The target is the preprotein translocase subunit SecB from Streptococcus: MDKPVISLEKYEVDKINFSRTLTNEDKENGEAFDVSFSGGLTEDEKNGKVTISVTCIDKETFRKATVTVSGYFLINDTENIKEFLIVNGSAIIFPYVRSILSMVTSFDSETALLIPTVNILDIMKDKSEPK

The starting binder is a nanobody: QVQLVESGGGSVQAGGSLRLSCAASGYTLSRALVGWFRQAPGKEREGVAALFGGGGTTYYADSVKGRFTVSLDNAKNTVYLQMNSLKPEDTALYYCAALVPDLDDYTDVKITRYWGQGTQVTVSA

This is the structural model for those sequences.
């Protein structure tokens, strides 16, 4: 009957980076979580792309991880699609980003480390400036 | 510009219920990622529940899953947090937040966060 407004056709993991060396900038200015979003639409607005990149810095263990994932979407309804794609497309692909981040940070150590669950709620909490 | 106003806080005994409201002006919440956060004295602010605008996907912190429900009323541009089976550890100042995408450069979407002033919830044993 009704088609969803957007459908995930595929996703690609663009980047996984893990390092146990923090730069001086990371140590001084690095945020625990930093998220960036990118969107793209074809001219006919029938196909869309959402890219999420998350960087996690853990200063206690001197670990930095970056995961970048792109989702490719079929668009069935173009009303307000720019906002819809960013918000809802991100919701669809964020679990992959979260899973990969969790996995990459759990390979480490002679004993298993329980890395805090990264989820959208934690990202919403992480503000850049107080008023 | 964008303003968020919380209401519905108060005092209640353990096991009770409260419903928080967050009314928005200056932006349509169905186009944002909307969430509820709380901060207890001496603790860091923590996320409680989130709702992805028009898509309806929700997230809940483990500590409130099954007890709290977030919802959006598009006609009133208001997000709600229904809190049931309240416990003393739910005592906190509750804030709503909206994460609004700035689409000026769609290849580098900036997110602006808007916060309400908070509403106090106190749960007595």
């Amino acid at each position: 009957m009704d088609k969803p407004v957007i459908s995930l056709e595929k996703y690609e993991v663009d980047k996984i980076n893990f390092s146990r060396t923090l730069t001086n900038e990371d140590k001084e200015n690095g945020e625990a979580f930093d998220v960036s979003f990118s969107g793209g639409l074809t001219e006919d607005e029938k196909n869309g792309k959402v890219t999420i990149s998350v960087t996690c810095i853990d200063k206690e263990t001197f670990r930095k991880a970056t995961v970048t994932v792109s989702g490719y979407f079929l668009i069935n309804d173009t009303e307000n699609i720019k906002e819809f794609l960013i918000v809802n497309g991100s919701a669809i692909i964020f679990p992959y980003v979260r899973s990969i981040l969790s996995m990459v940070t759990s390979f480490d150590s002679e004993t298993a480390l329980l890395i805090p669950t990264v989820n959208i709620l934690d990202i919403m909490k992480d503000k850049s400036e107080p008023k | 510009q964008v303003q968020l106003v919380e209401s519905g806080g108060g005092s209640v005994q353990a096991g009770g219920s409260l419903r928080l409201s967050c009314a928005a002006s200056g932006y349509t919440l169905s186009r944002a990622l909307v969430g509820w956060f709380r901060q207890a004295p001496g603790k860091e602010r923590e996320g409680v529940a989130a709702l992805f605008g028009g898509g309806g996907t929700t997230y809940y912190a483990d500590s409130v899953k099954g007890r709290f429900t977030v919802s959006l009323d598009n006609a009133k541009n208001t997000v709600y947090l229904q809190m049931n089976s309240l416990k003393p550890e739910d005592t906190a100042l509750y804030y709503c937040a909206a994460l609004v995408p700035d689409l000026d450069d769609y290849t580098d979407v900036k997110i602006t966060r808007y916060w309400g002033q908070g509403t106090q919830v106190t749960v007595s044993a």

The site spans the helical stretch from Lys82 to Ala91, the strand from Phe37 to Gly40, and the segment from Ile120 to Asp126. Residues with three-letter names are the target's unless marked otherwise, while edits and bare position numbers refer to the binder. Numbering is sequential along each chain. Nothing here was measured; every structure and outcome is a prediction. Each round edits the parent sequence, the best design so far.

## Round 1: CDR2 and CDR3

The glycine at 56 grazes Asn88, the leucine at 103 lies against Lys82 and Glu83, and the isoleucine at 111 meets Phe37. What do G56L, L103Y and I111V do? Predicted affinity is much lower, and no reliable pose emerges to explain why.

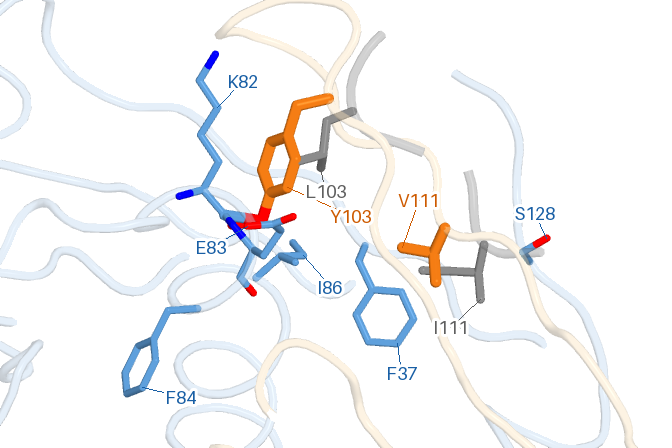
L103Y and I111V near Phe37, Lys82 and Glu83, with old side chains gray, new ones orange and target residues blue. Only one of the repeated predictions is pictured each time, with dashes for its possible hydrogen bonds; a bond that most other predictions lack is treated as absent in the text.

## Round 2: Two phenylalanines

The glycine at 55 makes a backbone hydrogen bond to Asn88. The tyrosine at 106 pairs backbones with Gly39, rests on Gly40 and Ile86, and hydrogen-bonds to the Lys82 backbone. How do G55F and Y106F fare? This design is expected to be a much stronger binder and becomes the parent sequence.

The ring at 55 covers Pro4, Ile6, Phe84, Asn88 and Ile92, with the backbone bond intact. Position 106 loses its hydroxyl bond but keeps Gly39 and adds Leu41. Burying more nonpolar surface probably helps, though neither edit is tested alone.

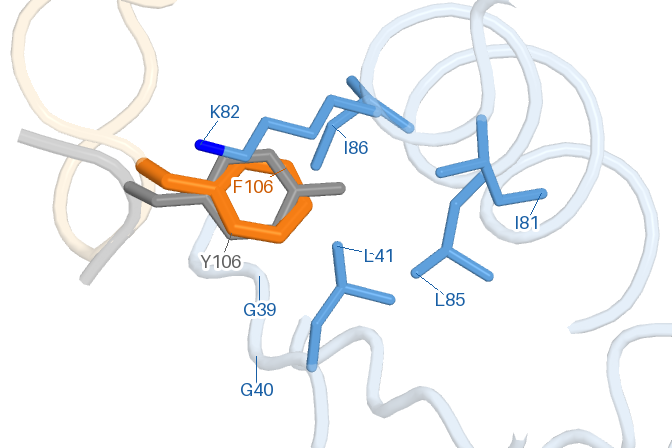
Y106F beside Gly39, Leu41, Lys82 and Ile86.

## Round 3: Two arginines and a glycine

The arginine at 31 touches Asn80 and Glu83, the glycine at 35 brushes Leu121, and the arginine at 113 bonds to Asp122 and the Leu121 backbone. What about R31T, G35W and R113P? Predicted affinity is far lower. Threonine meets Glu83 and Phe84, and tryptophan reaches Thr117, Val118 and Ile120, but proline holds no steady contact. Losing the Asp122 salt bridge may contribute.

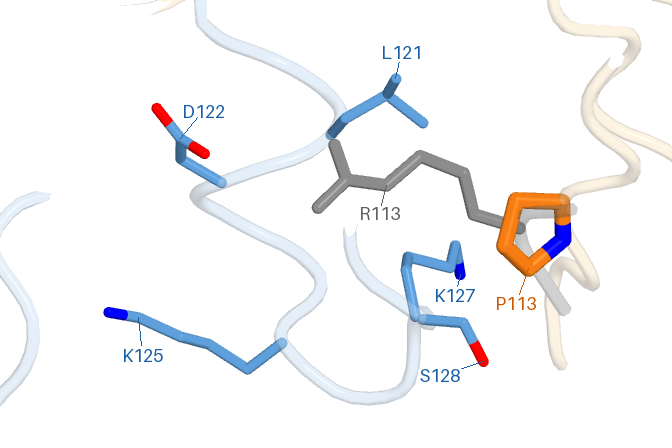
R113P near Leu121, Asp122 and Lys125.

## Round 4: At the margins

The threonine at 57 has no lasting contact, and the aspartate at 108 skims Phe37. Do T57V and D108E matter? The variant is expected to be a much weaker binder. It has no dependable pose, and the sparse original contacts don't explain the loss.

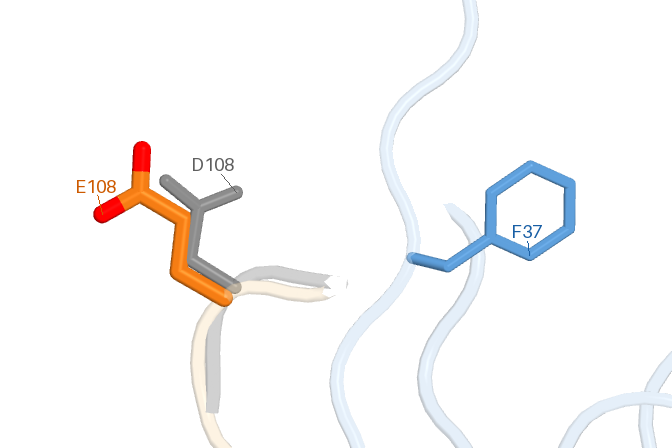
D108E beside Phe37.

## Round 5: Two nonpolar positions

The phenylalanine at 52 sits on Val87, Ala91 and Ile120, and the leucine at 99 on Leu121 and Met124. What follows from F52L and L99R? Predicted affinity is much lower, with no trustworthy pose. Shrinking one hydrophobic contact and putting charge into another are both plausible costs.

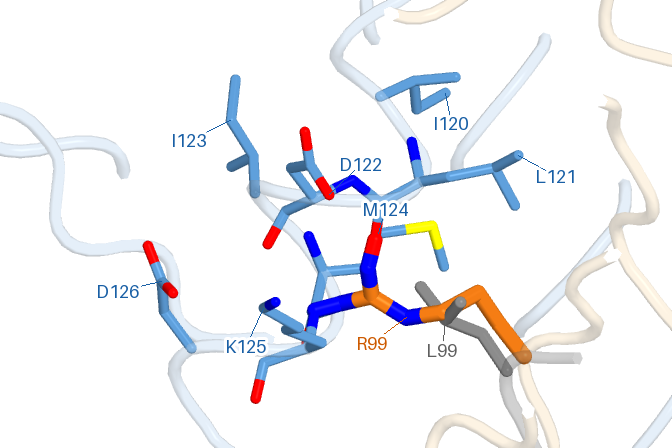
L99R near Leu121 and Met124.

## Round 6: Rings in CDR3

The valine at 34 grazes Leu121, the leucine at 99 meets Leu121 and Met124, and the proline at 101 touches Val87. How about V34A, L99F and P101F? A weaker binder is expected. The pose shifts: 101 adds Ile86 and Met124, but 34 and 99 lose Leu121. The rings may be too bulky for the original fit.

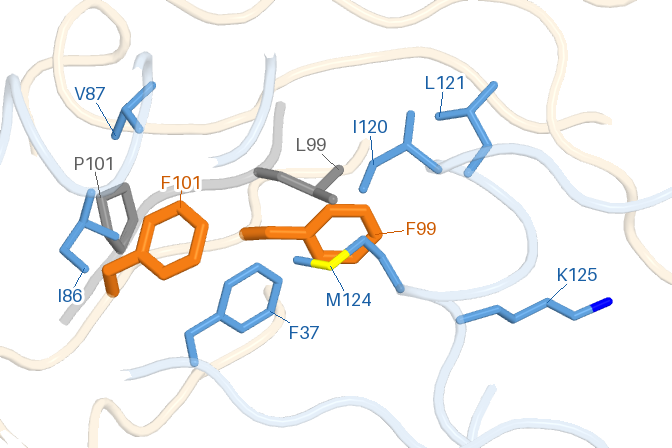
P101F and L99F near Ile86, Val87 and Met124.

## Round 7: Moving bulk around

The glycine at 35 brushes Leu121, the phenylalanine at 52 covers Val87, Ala91 and Ile120, and the threonine at 57 lacks a steady partner. What do G35R, F52G and T57S bring? Predicted affinity is far lower, and no convincing pose appears. Removing the ring could leave a gap, while arginine could crowd Leu121.

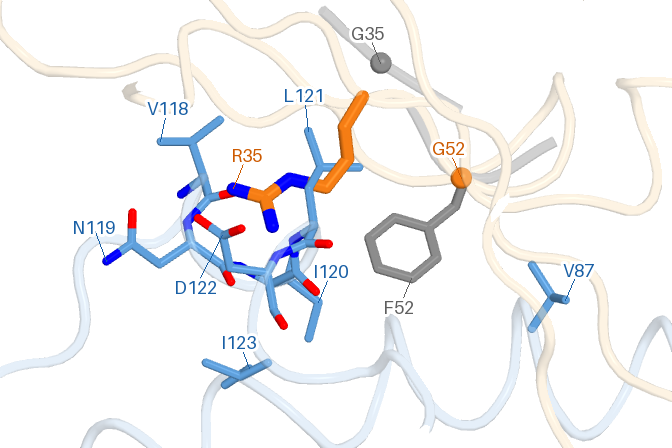
F52G and G35R overlaid on the parent's pose, near Val87, Ile120 and Leu121.

## Round 8: CDR1 and CDR3

The tyrosine at 27 skims Glu83, and the leucines at 99 and 103 meet Leu121/Met124 and Lys82/Glu83 respectively. The isoleucine at 111 contacts Phe37 and Met124 through Asp126. What happens with Y27L, L99R, L103Y and I111R? This is expected to be a much weaker binder, with no reliable pose. Two new charges near nonpolar Met124 may be hard to accommodate.

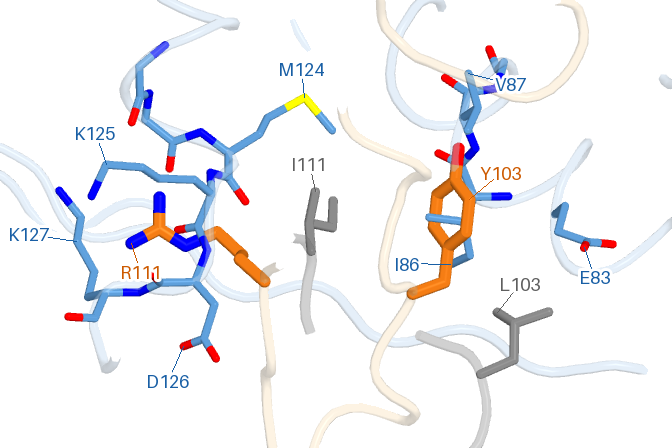
L103Y and I111R overlaid on the parent's pose, near Glu83, Met124 and Lys125.

## Round 9: Revisiting 31, 52 and 111

The arginine at 31 touches Asn80 and Glu83, the phenylalanine at 52 meets Val87, Ala91 and Ile120, and the isoleucine at 111 rests on Phe37, Met124 and Lys125. How do R31N, F52W and I111F compare? Predicted affinity is higher, and all three join the parent sequence.

Tryptophan contacts Ser90, Ala91, Phe94 and Met124, asparagine meets Glu83 and Phe84, and 111 keeps Phe37 and Met124. The larger aromatics may fill this mostly nonpolar surface better.

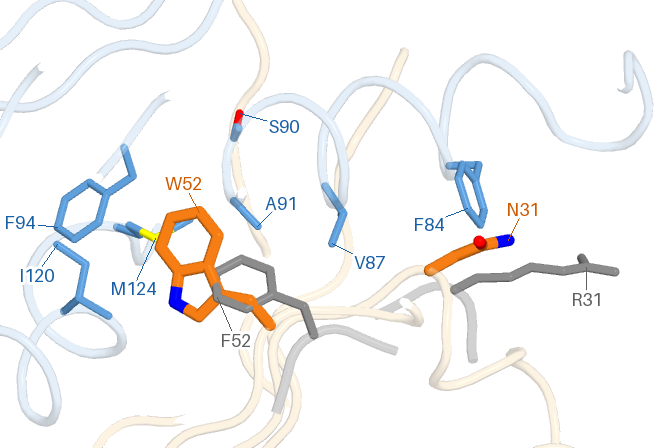
F52W and R31N near Phe84, Ser90, Ala91 and Phe94.

## Round 10: Helix and strand

The alanine at 32 grazes Val87, and the threonine at 107 makes a backbone bond to Ser38. What changes with A32L and T107N? Predicted affinity is about the same, so neither is kept. Leucine finds Glu83, and the Ser38 bond survives, as suits a backbone interaction.

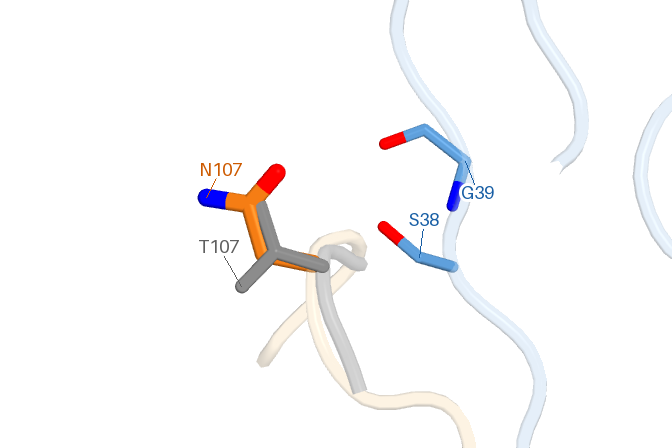
T107N beside Ser38 and Gly39.

## Round 11: Two glutamates

The leucine at 33 touches Leu121 and Met124, the phenylalanine at 111 meets Phe37 and Met124, and the arginine at 113 pairs with Asp122. What of L33I, F111E and R113E? A much weaker binder is expected. In a shifted pose, 33 meets Ile120 and both glutamates turn to Lys127. A salt bridge from 111 apparently cannot replace the lost packing and Asp122 pairing.

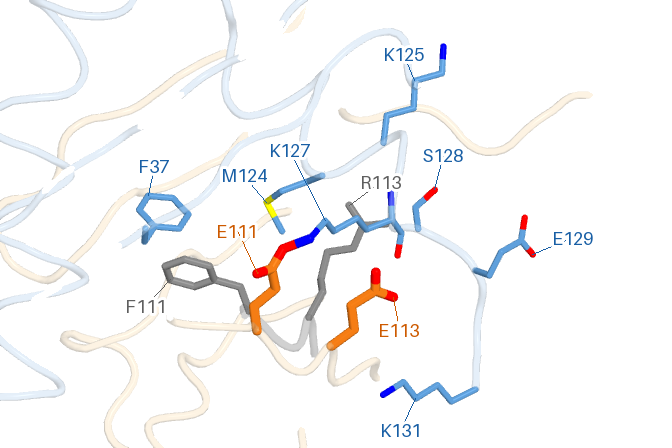
R113E and F111E near Phe37, Met124 and Lys127.

## Round 12: An amide and a hydroxyl

With the glycine at 35 brushing Leu121 and the phenylalanine at 111 on Phe37 and Met124, what do G35N and F111Y do? Predicted affinity is essentially unchanged, and the parent sequence stays. Asparagine bonds to the Val118 backbone and tyrosine preserves the ring's packing, but 33 and 52 lose Met124, perhaps offsetting any gain.

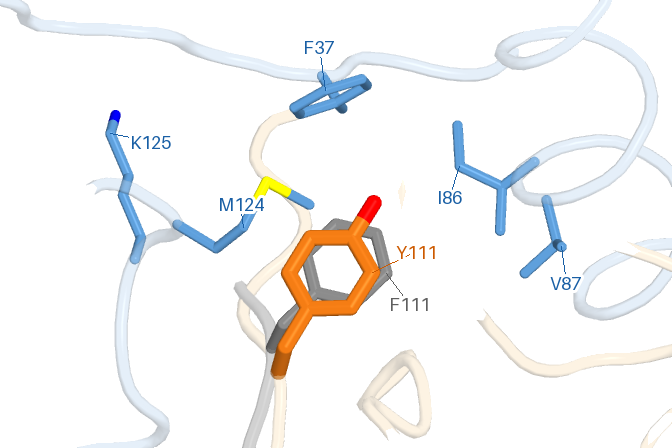
F111Y near Phe37, Met124 and Lys125.

## Round 13: Three phenylalanines

The ring at 55 covers Ile6 and Ile92, that at 106 Gly39, Gly40, Lys82 and Ile86, and that at 111 Phe37 and Met124. How do F55S, F106Y and F111I fare? Predicted affinity is much lower, with no dependable pose. Two edits restore residues that allowed a pose earlier, which casts suspicion on the small, polar serine without isolating it.

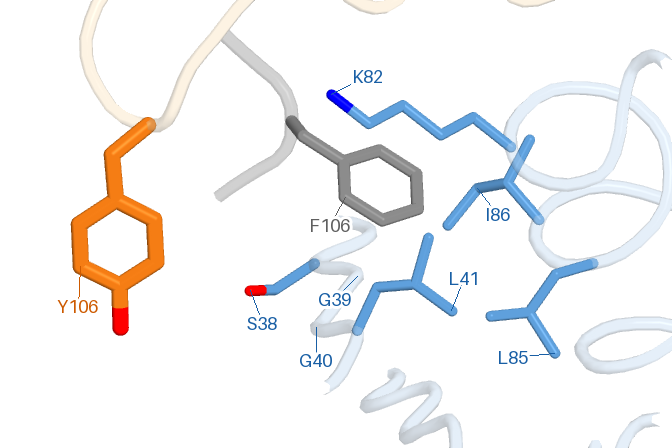
F106Y overlaid on the parent's pose, near Gly39, Lys82 and Ile86.

## Round 14: Close relatives

The phenylalanine at 55 meets Ile6, Asn88 and Ile92, and the leucine at 99 meets Leu121, Met124 and Lys125. What about F55Y and L99M? A similarly strong binder is expected, and neither edit is kept. Tyrosine retains the packing and bonds to the Ile6 backbone, while methionine holds Leu121 and Met124. Both seem to do much the same job as before.

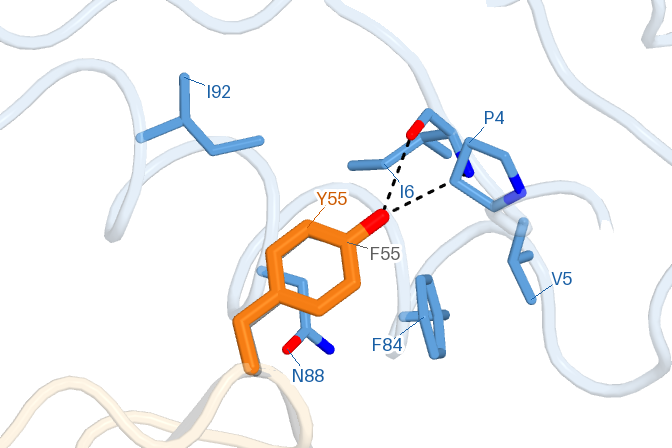
F55Y near Ile6, Phe84, Asn88 and Ile92.

## Round 15: Polar substitutions

The leucine at 33 lies on Leu121 and Met124, the phenylalanine at 106 against Gly39 and Lys82, and the arginine at 113 pairs with Asp122. Where do L33D, F106Y and R113N lead? Predicted affinity is lower. Tyrosine regains the Lys82 backbone bond, but aspartate loses Leu121 and asparagine only grazes Glu129 and Pro130. Charge beside Met124 and the missing salt bridge are likely costs.

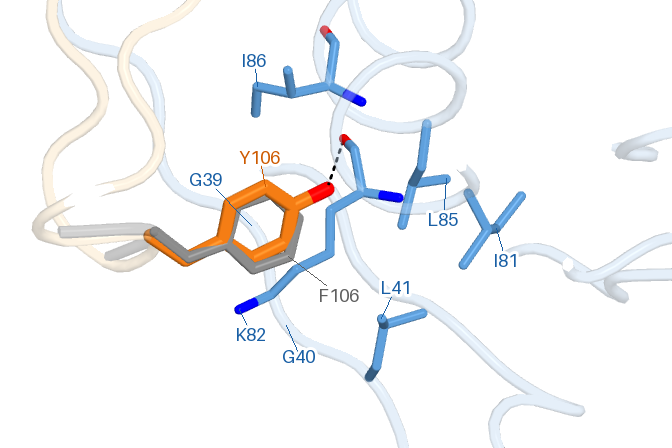
F106Y beside Gly39, Gly40, Lys82 and Ile86.

## Round 16: Around Asn88 and Glu129

The glycine at 53 skims Val87 and Asn88, the phenylalanine at 55 covers Ile6, Asn88 and Ile92, and the threonine at 112 hydrogen-bonds to Glu129. What comes of G53L, F55H and T112Y? The design is expected to be a far weaker binder. Leucine adds no contact, histidine disengages, and tyrosine touches Lys127 and Glu129 without the bond. Histidine may be too polar for the patch at 55.

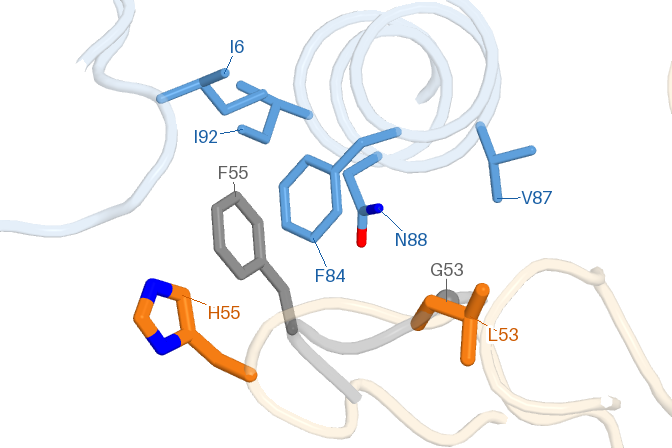
F55H and G53L near Ile6, Val87, Asn88 and Ile92.

## Round 17: Across the loops

The leucine at 33 meets Leu121 and Met124, and the tyrosine at 59 meets Phe94 and Thr117. The glycine at 54 bonds to Asn88, and the threonine at 112 to Glu129. How about L33V, G54S, Y59K and T112A? Predicted affinity is much lower. Without a reliable pose, the cause remains unclear.

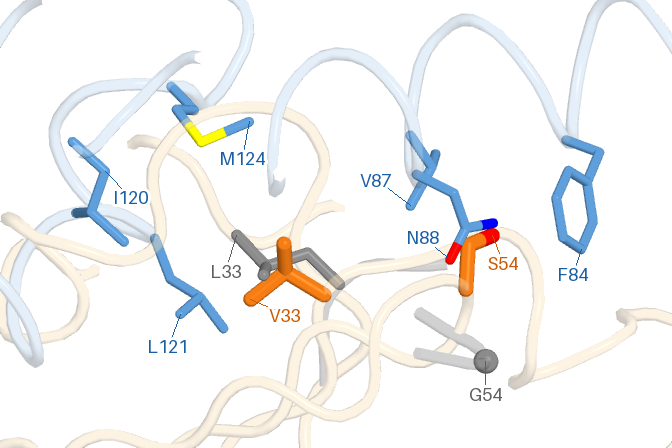
L33V and G54S overlaid on the parent's pose, near Asn88, Leu121 and Met124.

## Round 18: Larger side chains

The serine at 30 makes a backbone bond to Asn88, the alanine at 50 grazes Val118 and Leu121, the aspartate at 108 skims Phe37, and the lysine at 110 touches Asp126. What do S30R, A50L, D108E and K110Y do? The result is expected to be a stronger binder, and all four are kept.

Arginine adds Phe84, leucine settles on Val118, and tyrosine spans Lys125 through Lys127, while glutamate still hardly engages. Broader packing may explain the gain, as may removing a positive charge near two target lysines.

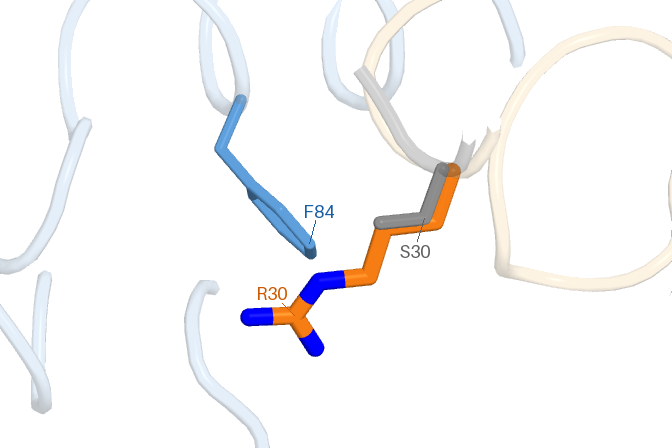
S30R beside Phe84.

## What SecB wants from a binder

The best design combines rounds 2, 9 and 18, with much higher predicted affinity than the start: QVQLVESGGGSVQAGGSLRLSCAASGYTLRNALVGWFRQAPGKEREGVALLWGGFGTTYYADSVKGRFTVSLDNAKNTVYLQMNSLKPEDTALYYCAALVPDLDDFTEVYFTRYWGQGTQVTVSA

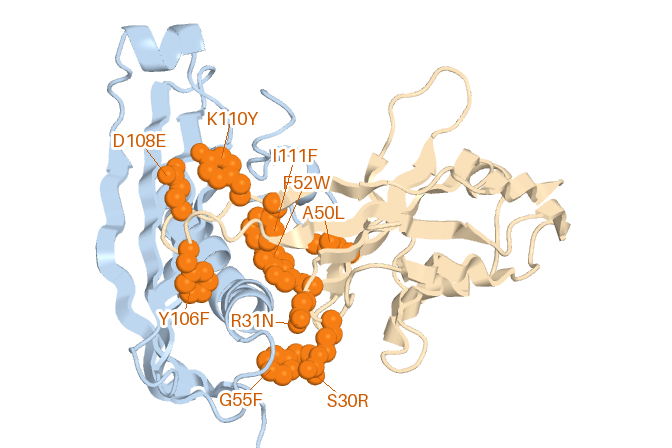
The final complex, with the target pale blue, the binder pale orange and side chains that differ from the start as orange spheres.

Because edits always came in groups, single-position preferences are inferences. The predictions favor four aromatic anchors: tryptophan at 52 against Val87, Ala91 and Phe94; phenylalanine or tyrosine at 55 over Ile6 and Ile92; phenylalanine at 106 between strand and helix; and phenylalanine or tyrosine at 111 on Phe37 and Met124.

Around these, they favor medium-sized hydrophobic side chains at 33, 50 and 99, facing Val118, Leu121 and Met124, and arginine at 113, which finally pairs with Asp126 and Glu129. Backbone hydrogen bonds from 106, 107 and 109 hold CDR3 along the target's strand.

The predictions argue against charge at 33, 99 or 111, small or polar replacements for the rings at 52 and 55, bulky residues at 35, and giving up the arginine at 113.